# A nanobody interface with a Helicobacter DUF493 protein

A surface that mixes nonpolar side chains, positive charges and exposed backbone poses a chemical problem: a binder must cover the nonpolar parts while replacing the water it strips from the polar ones. The target here, a DUF493 domain-containing protein from Helicobacter, presented such a site to a nanobody. All structures and binding effects described below were computed, not measured.

Target sequence: MQEIEGKPQIDYPTQWEYRIIGKDKKELEEIVKGIFPSSYTLKDGNTSHGGKFVSIVVSTEVASEEERNELFAKLKNHPHISMVL

Starting nanobody: QVQLQESGGGLVQPGGSLRLSCAASGLSSNNYLMSWYRQAPGKERELVATTSDDGGKTQYADSVKGRFTISRDNAKNTVSLQMNSLKPEDTAVYYCNLLRIVGTRLVEYWGQGTQVTVSS

A model of the two together, with the target as the first chain:
Amino acid sequence: MQEIEGKPQIDYPTQWEYRIIGKDKKELEEIVKGIFPSSYTLKDGNTSHGGKFVSIVVSTEVASEEERNELFAKLKNHPHISMVL
Amino acid sequence: QVQLQESGGGLVQPGGSLRLSCAASGLSSNNYLMSWYRQAPGKERELVATTSDDGGKTQYADSVKGRFTISRDNAKNTVSLQMNSLKPEDTAVYYCNLLRIVGTRLVEYWGQGTQVTVSS
Repeated sequence: MQEIEGKPQIDYPTQWEYRIIGKDKKELEEIVKGIFPSSYTLKDGNTSHGGKFVSIVVSTEVASEEERNELFAKLKNHPHISMVL
Repeated sequence: QVQLQESGGGLVQPGGSLRLSCAASGLSSNNYLMSWYRQAPGKERELVATTSDDGGKTQYADSVKGRFTISRDNAKNTVSLQMNSLKPEDTAVYYCNLLRIVGTRLVEYWGQGTQVTVSS
């Protein structure tokens, strides 16, 4: 049986990035610290007009699709994260 | 070519209600944050309400909590603001705002605004 045609294959472990939006950069950093394993990096995004929203990018190694999706869900379910990609 | 079109503004008496709507076009996904801002004469523009991409998270300015409700319909690419118990202090131009990530950058789009006037 062939695998599903057209679906990309991801070989684990791999680096994965999450782009998150919230209202306070330091608060986002604390949330990430509480959710992610100790081995992650942060990259600043930018601030919306008037400074009402900020973004950061979190990069970490994920061992599986399950771990990748679990981290996404933890970010998405956090009440002070406005959006995650 | 993202475009936002507000509607629903007008003149209303104190204690009345209005429902604003904002239609978004030129989008290929729902991965964006929608907000309403307002600007009264002589004041800075303020964030009134925001809703997440799936509508599951909402936030409100303290001055409108309990009176205003933001909602979105991703099938129609619209966001609405139900405004109840309106006060003269709510008089302002209300702007629809769309915020998305392109690469690592936040990119904002604004509507032209719709006037809400609350007067006896």

Numbering ran sequentially along each chain and followed no antibody scheme. In the starting model, the nanobody's CDR1 loop lay on target L85, F53, S82 and M83, CDR2 reached target K23 and K76, and CDR3 ran across the strands bearing target R19, I21 and S55. Each mutant was made from the incumbent, the best design so far, and compared with it. All mutations were in the nanobody.

## CDR2 and the target's lysines

Q59->W/R105->N was predicted to strengthen binding and became the incumbent. In CDR2, a hydrogen bond to target K23 gave way to tryptophan packing, plausibly against the lysine's hydrocarbon stem. In CDR3, the arginine had only grazed target N46, whereas the asparagine packed against it and hydrogen-bonded to its backbone. Either mutation could have supplied the gain.

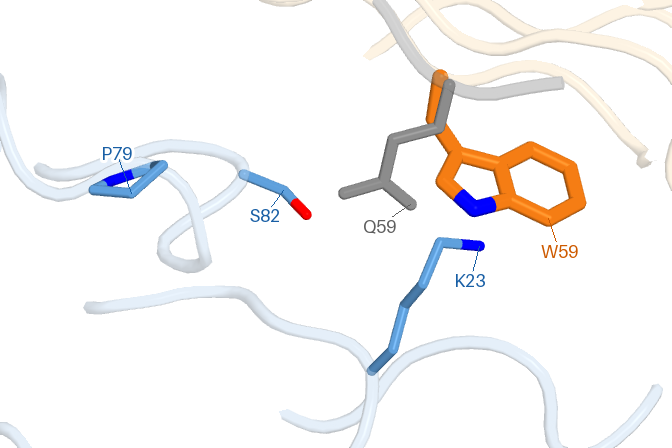
Q59->W beside target K23, P79 and S82, with the old side chain gray, the new one orange and target residues blue. Each close-up shows one of several predicted models, with close polar atoms joined by dashes; the text follows the consensus of the predictions, so the two can differ.

K57->D/L99->W was strongly disfavored by the calculation, which could not place the mutant reliably on the target. Binder K57 had hydrogen-bonded to the backbone of target K76, H78 and I81, and binder L99 had rested on target S48 and F53. Aspartate cannot donate such bonds, and tryptophan may have been too bulky, but the two effects were not separated.

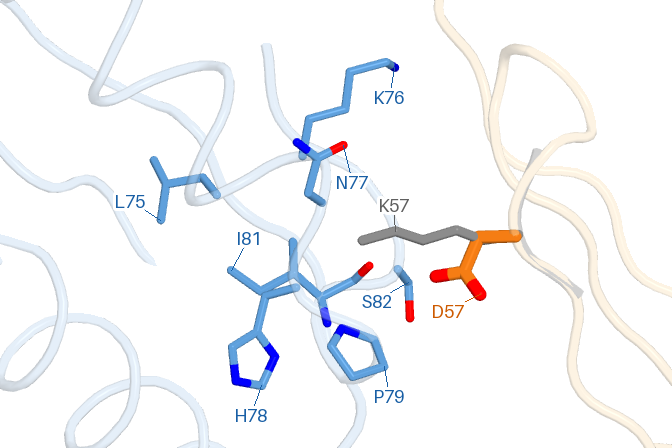
K57->D, laid onto the earlier design's pose, near target K76, H78 and I81.

For D54->Y/W59->D, the predicted effect was strongly negative. The tyrosine gave up the salt bridge to target K76 and scarcely reached that residue, while the new aspartate traded packing on target K23 for a salt bridge. CDR3 also lost contacts with target R19. The new ion pair apparently did not repay these losses.

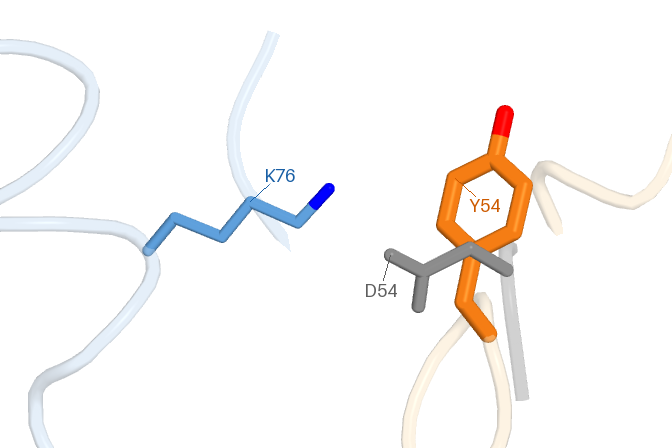
D54->Y beside target K76.

## CDR3 against the target's strands

L106->Q was predicted to weaken binding. The leucine had packed among target I21, S48, F53, V54 and S55, with its backbone bonded to target N46. Glutamine replaced these contacts with hydrogen bonds to target F53 and S55, and the distant salt bridge from binder D54 disappeared. As a lone mutation, it suggested that nonpolar packing mattered more here than added polar contacts.

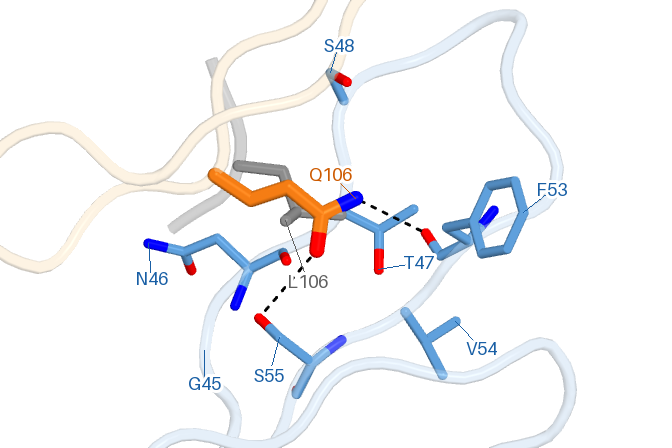
L106->Q among target N46, S48, F53, V54 and S55.

The calculation disfavored W59->Y/L106->T. Tyrosine still lay against target K23, but threonine only hydrogen-bonded to target N46 and lost the leucine's packing. The shorter, more polar residue at 106 was the likelier cause, although it was not tested alone.

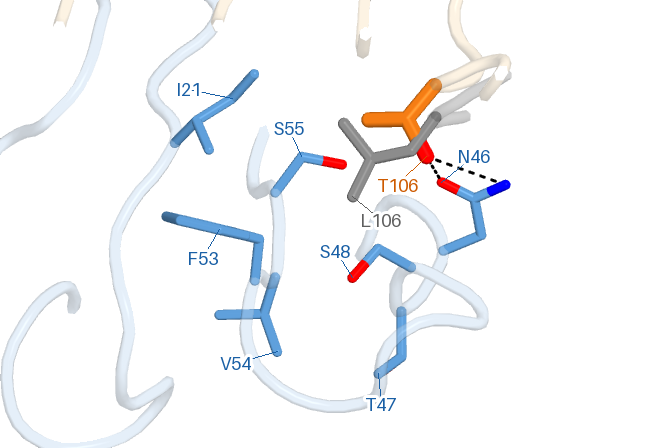
L106->T near target I21, N46, F53 and S55.

## The surroundings of target K76

D53->F/K57->W had a negative predicted effect. Binder D53 had paired with target K76 and touched target M83, whereas the phenylalanine found no stable partner. The tryptophan spread over target K23, F53, I81 and S82 and bonded to the backbone of target P79, but lost the lysine's backbone bonds. Broader packing did not appear to compensate.

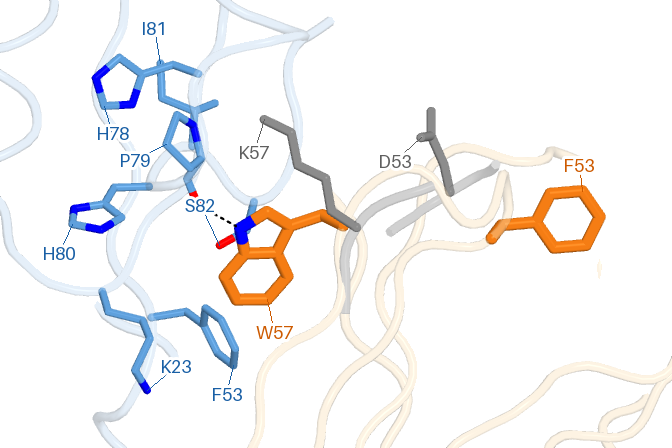
D53->F/K57->W near target K23, F53, P79, I81 and S82.

Binding was predicted to weaken with D54->Q/T104->H. Glutamine exchanged the salt bridge for packing on target K76, M83 and V84 and a bond to the V84 backbone. In CDR3, histidine bonded to target R19 but gave up the threonine's contacts with target K43, S55 and V57, and binder G103 lost its own bond to R19. Either site could have been responsible.

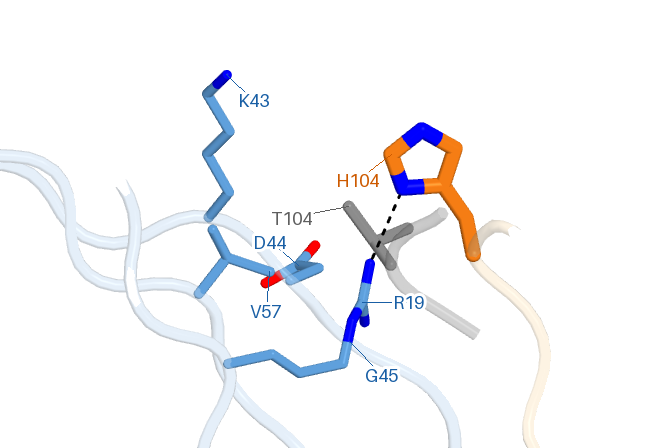
T104->H near target R19, K43 and V57.

D54->T alone was also disfavored by the calculation. The neutral threonine hardly touched target K76, and several CDR3 contacts shifted. Every replacement tried at 54 removed the salt bridge, and this one most directly implied that the negative charge was useful.

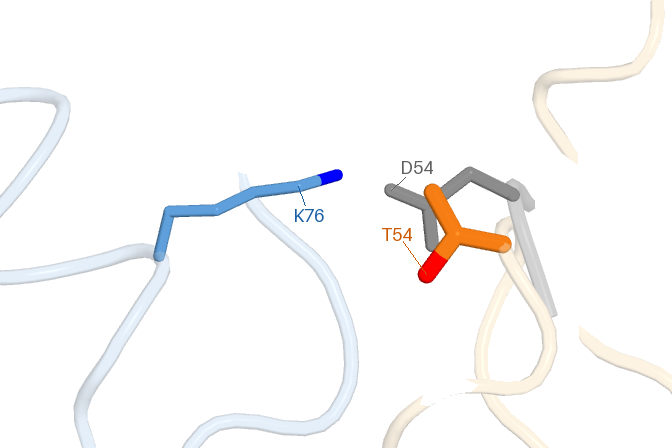
D54->T beside target K76.

## The flanks of CDR3

W59->Q/E108->D was predicted to weaken binding. Glutamine restored the original hydrogen bond to target K23 in place of ring packing. The shorter acid at 108 kept its bond to the backbone of target H49 and packed on target S48 and H49, while binder N105 lost its bond to the target N46 backbone. The result was consistent with a benefit from W59 without isolating one.

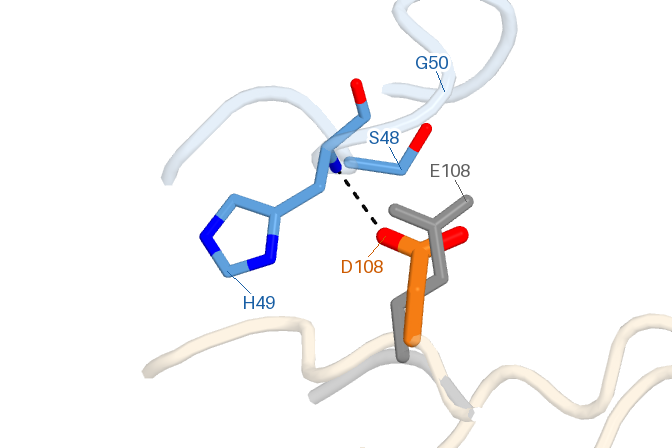
E108->D beside target S48, H49 and G50.

For S52->T/N105->L, the predicted effect was negative. Binder position 52 only brushed target S82 with either side chain. Leucine at 105 could not reproduce the asparagine's hydrogen bond and made little contact with target N46, and the salt bridge from binder D54 was also lost. A small amide seemed better suited to this exposed backbone, though the mutation at 52 may have contributed.

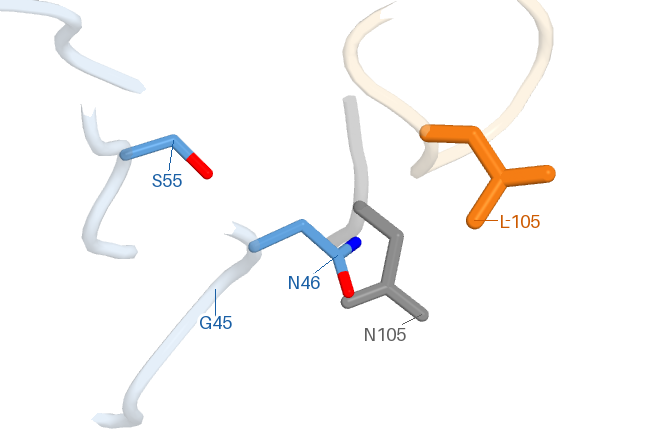
N105->L near target G45, N46 and S55.

## CDR1 and the nonpolar surface

N31->D/G56->S was favored by the calculation, and both mutations were carried forward. Residue 31 in CDR1 packed on target L85 before and after, and the serine in CDR2 made only glancing contact with target K76, where glycine had made no lasting contact. These contacts did not explain the gain. Added negative charge may have suited a site rich in basic residues.

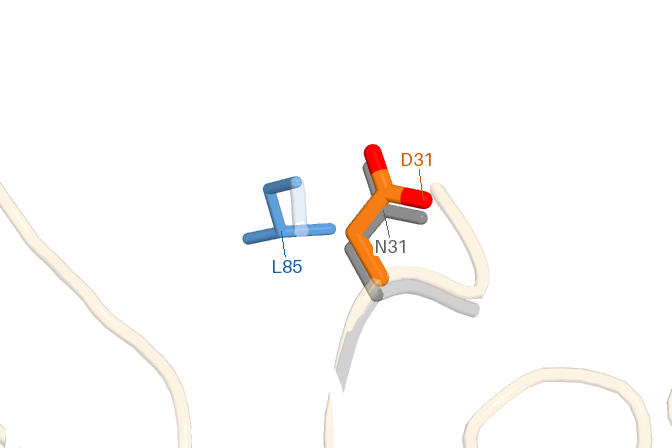
N31->D beside target L85.

T50->I/L106->F was predicted to weaken binding sharply. Isoleucine touched target F53 as threonine had. Phenylalanine kept the leucine's packing partners but lost the backbone bond to target N46, while binder L47 left target F53 and binder G103 lost its bond to target R19. The larger residues may have crowded the interface, so greater hydrophobicity was evidently not sufficient.

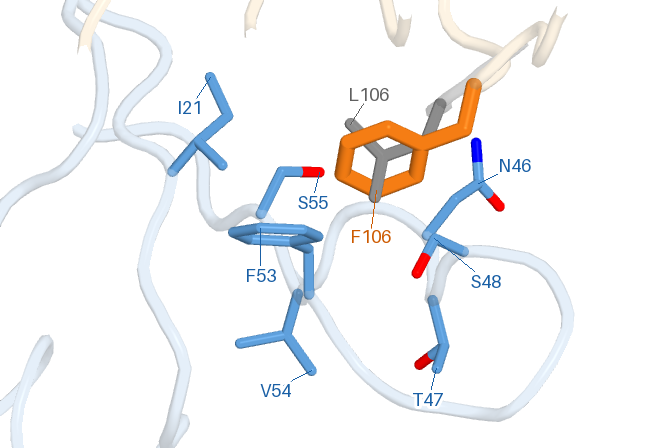
L106->F among target I21, N46, S48, F53 and S55.

The calculation disfavored I101->D/T104->H. Aspartate formed a salt bridge with target R19 and touched target L85, but abandoned the isoleucine's packing on target R19 and I21. Histidine moved from target S55 and V57 toward R19 and N46. As in the earlier H104 mutant, binder G103 lost its backbone bond to target R19, suggesting that this loop tip accommodated the ring poorly.

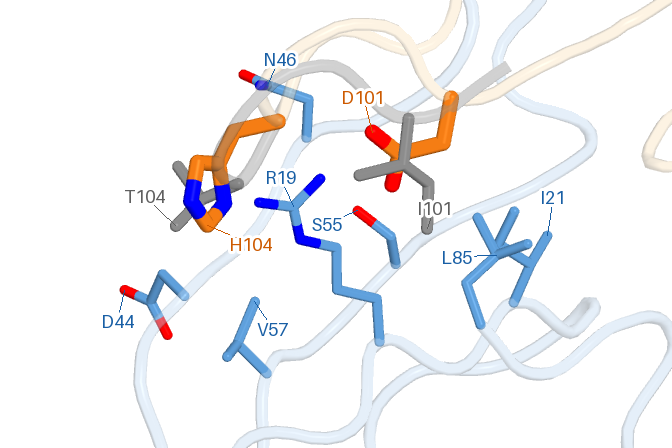
I101->D/T104->H near target R19, I21, N46, V57 and L85.

## Target M83 and the adjoining surface

D53->N was predicted to strengthen binding and gave the next incumbent. In the preceding model, binder D53 had packed on target M83 without its earlier salt bridge. Asparagine kept that packing, binder S52 joined it, and binder K57 gained contacts with target K76 and S82. A neutral group of the same shape was probably easier to bury beside methionine.

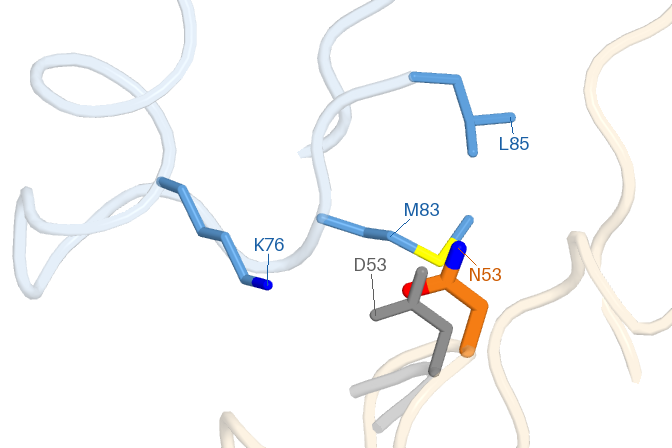
D53->N near target K76, M83 and L85.

Y32->W/I101->W had a strongly negative predicted effect. Either ring at 32 barely reached target M83. Tryptophan at 101 retained target R19 and I21 and added S55 and L85, but binder K57 lost its packing and binder T104 left target K43. The extra bulk may have shifted the loops, although the contacts gave no clear account of so large a penalty.

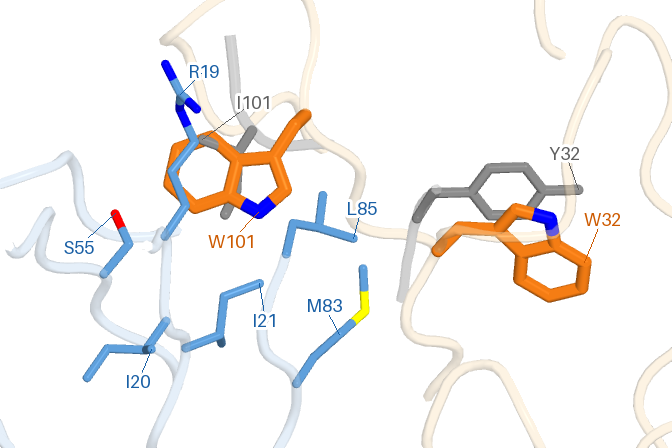
Y32->W/I101->W near target R19, I21, S55, M83 and L85.

N105->S/L106->Q was strongly disfavored by the calculation. Serine lost the asparagine's hold on target N46, and glutamine again exchanged the leucine's packing for hydrogen bonds to target F53 and S55. The recently gained contacts of binder S52 and K57 vanished too. Weakening adjacent anchors together may have compounded the cost seen with glutamine alone.

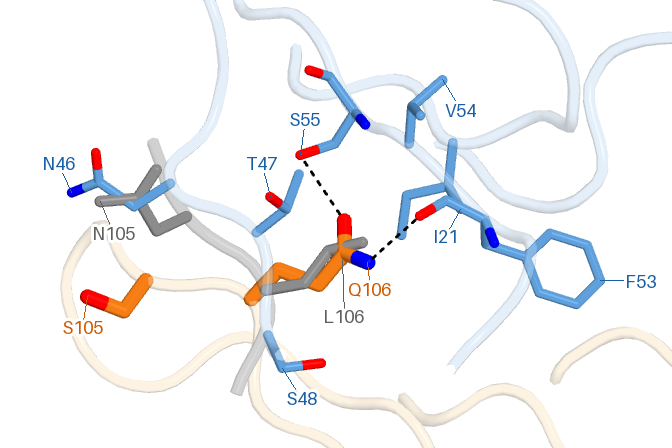
N105->S/L106->Q near target I21, N46, F53 and S55.

Binding was predicted to weaken with K57->Y. Tyrosine packed on target I81 and S82 and hydrogen-bonded to S82, but lost the bonds to the backbone of target K76, H78 and I81. Carbonyls at a helix end commonly welcome a lysine's ammonium group, an interaction that none of the replacements at 57 could supply.

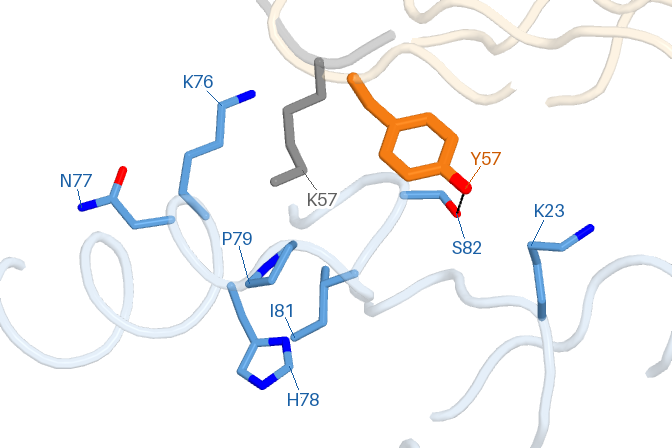
K57->Y near target K76, H78, I81 and S82.

For N53->S, the predicted effect was strongly negative. Serine made no persistent target contact, and the neighboring packing by binder S52 and K57 was lost. Neutrality alone was therefore insufficient. With serine apparently too short and phenylalanine finding no partner, the position seemed to call for asparagine's size and shape.

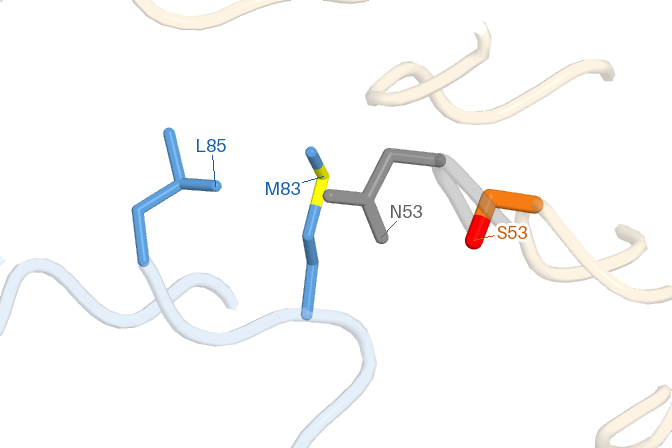
N53->S near target M83 and L85.

## What the site asks of a binder

The best design carried N31->D/D53->N/G56->S/Q59->W/R105->N. It was predicted to bind much more strongly than the starting nanobody, and its interface was modelled with confidence.

Final nanobody: QVQLQESGGGLVQPGGSLRLSCAASGLSSNDYLMSWYRQAPGKERELVATTSNDGSKTWYADSVKGRFTISRDNAKNTVSLQMNSLKPEDTAVYYCNLLRIVGTNLVEYWGQGTQVTVSS

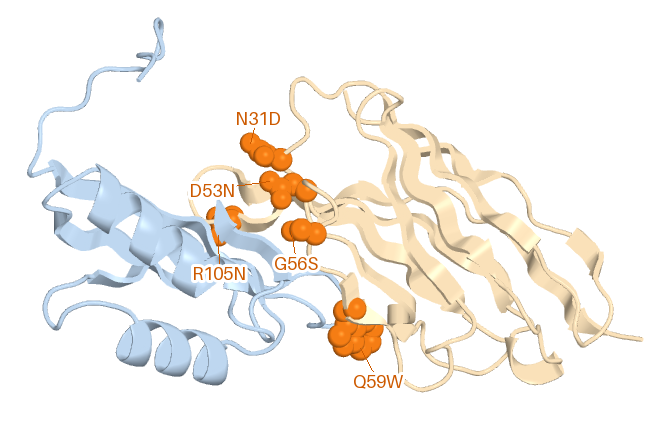
The final complex, with the target pale blue, the binder pale orange and side chains that differ from the start as orange spheres.

In CDR2, the predictions favored an acid at 54 facing target K76, a lysine at 57 bonding to the backbone of target K76, H78 and I81, and an asparagine at 53 against target M83. In CDR3, they favored a leucine at 106 among target I21, F53 and S55. Single mutations supported each of these preferences.

Paired mutations gave less certain support for tryptophan at 59 on target K23, asparagine at 105 on target N46, isoleucine at 101 on target R19 and I21, threonine at 104, and D31 together with S56. Binder L33, L47, T50 and L99 covered target F53 in both the starting and final models.

The predictions argued against polar residues at 106, removal of the charges at 54 and 57, and a smaller residue at 53. Mutants with large rings at 53, 57, 99, 101, 104 or 106 were also disfavored, as were those that traded established packing for a new salt bridge.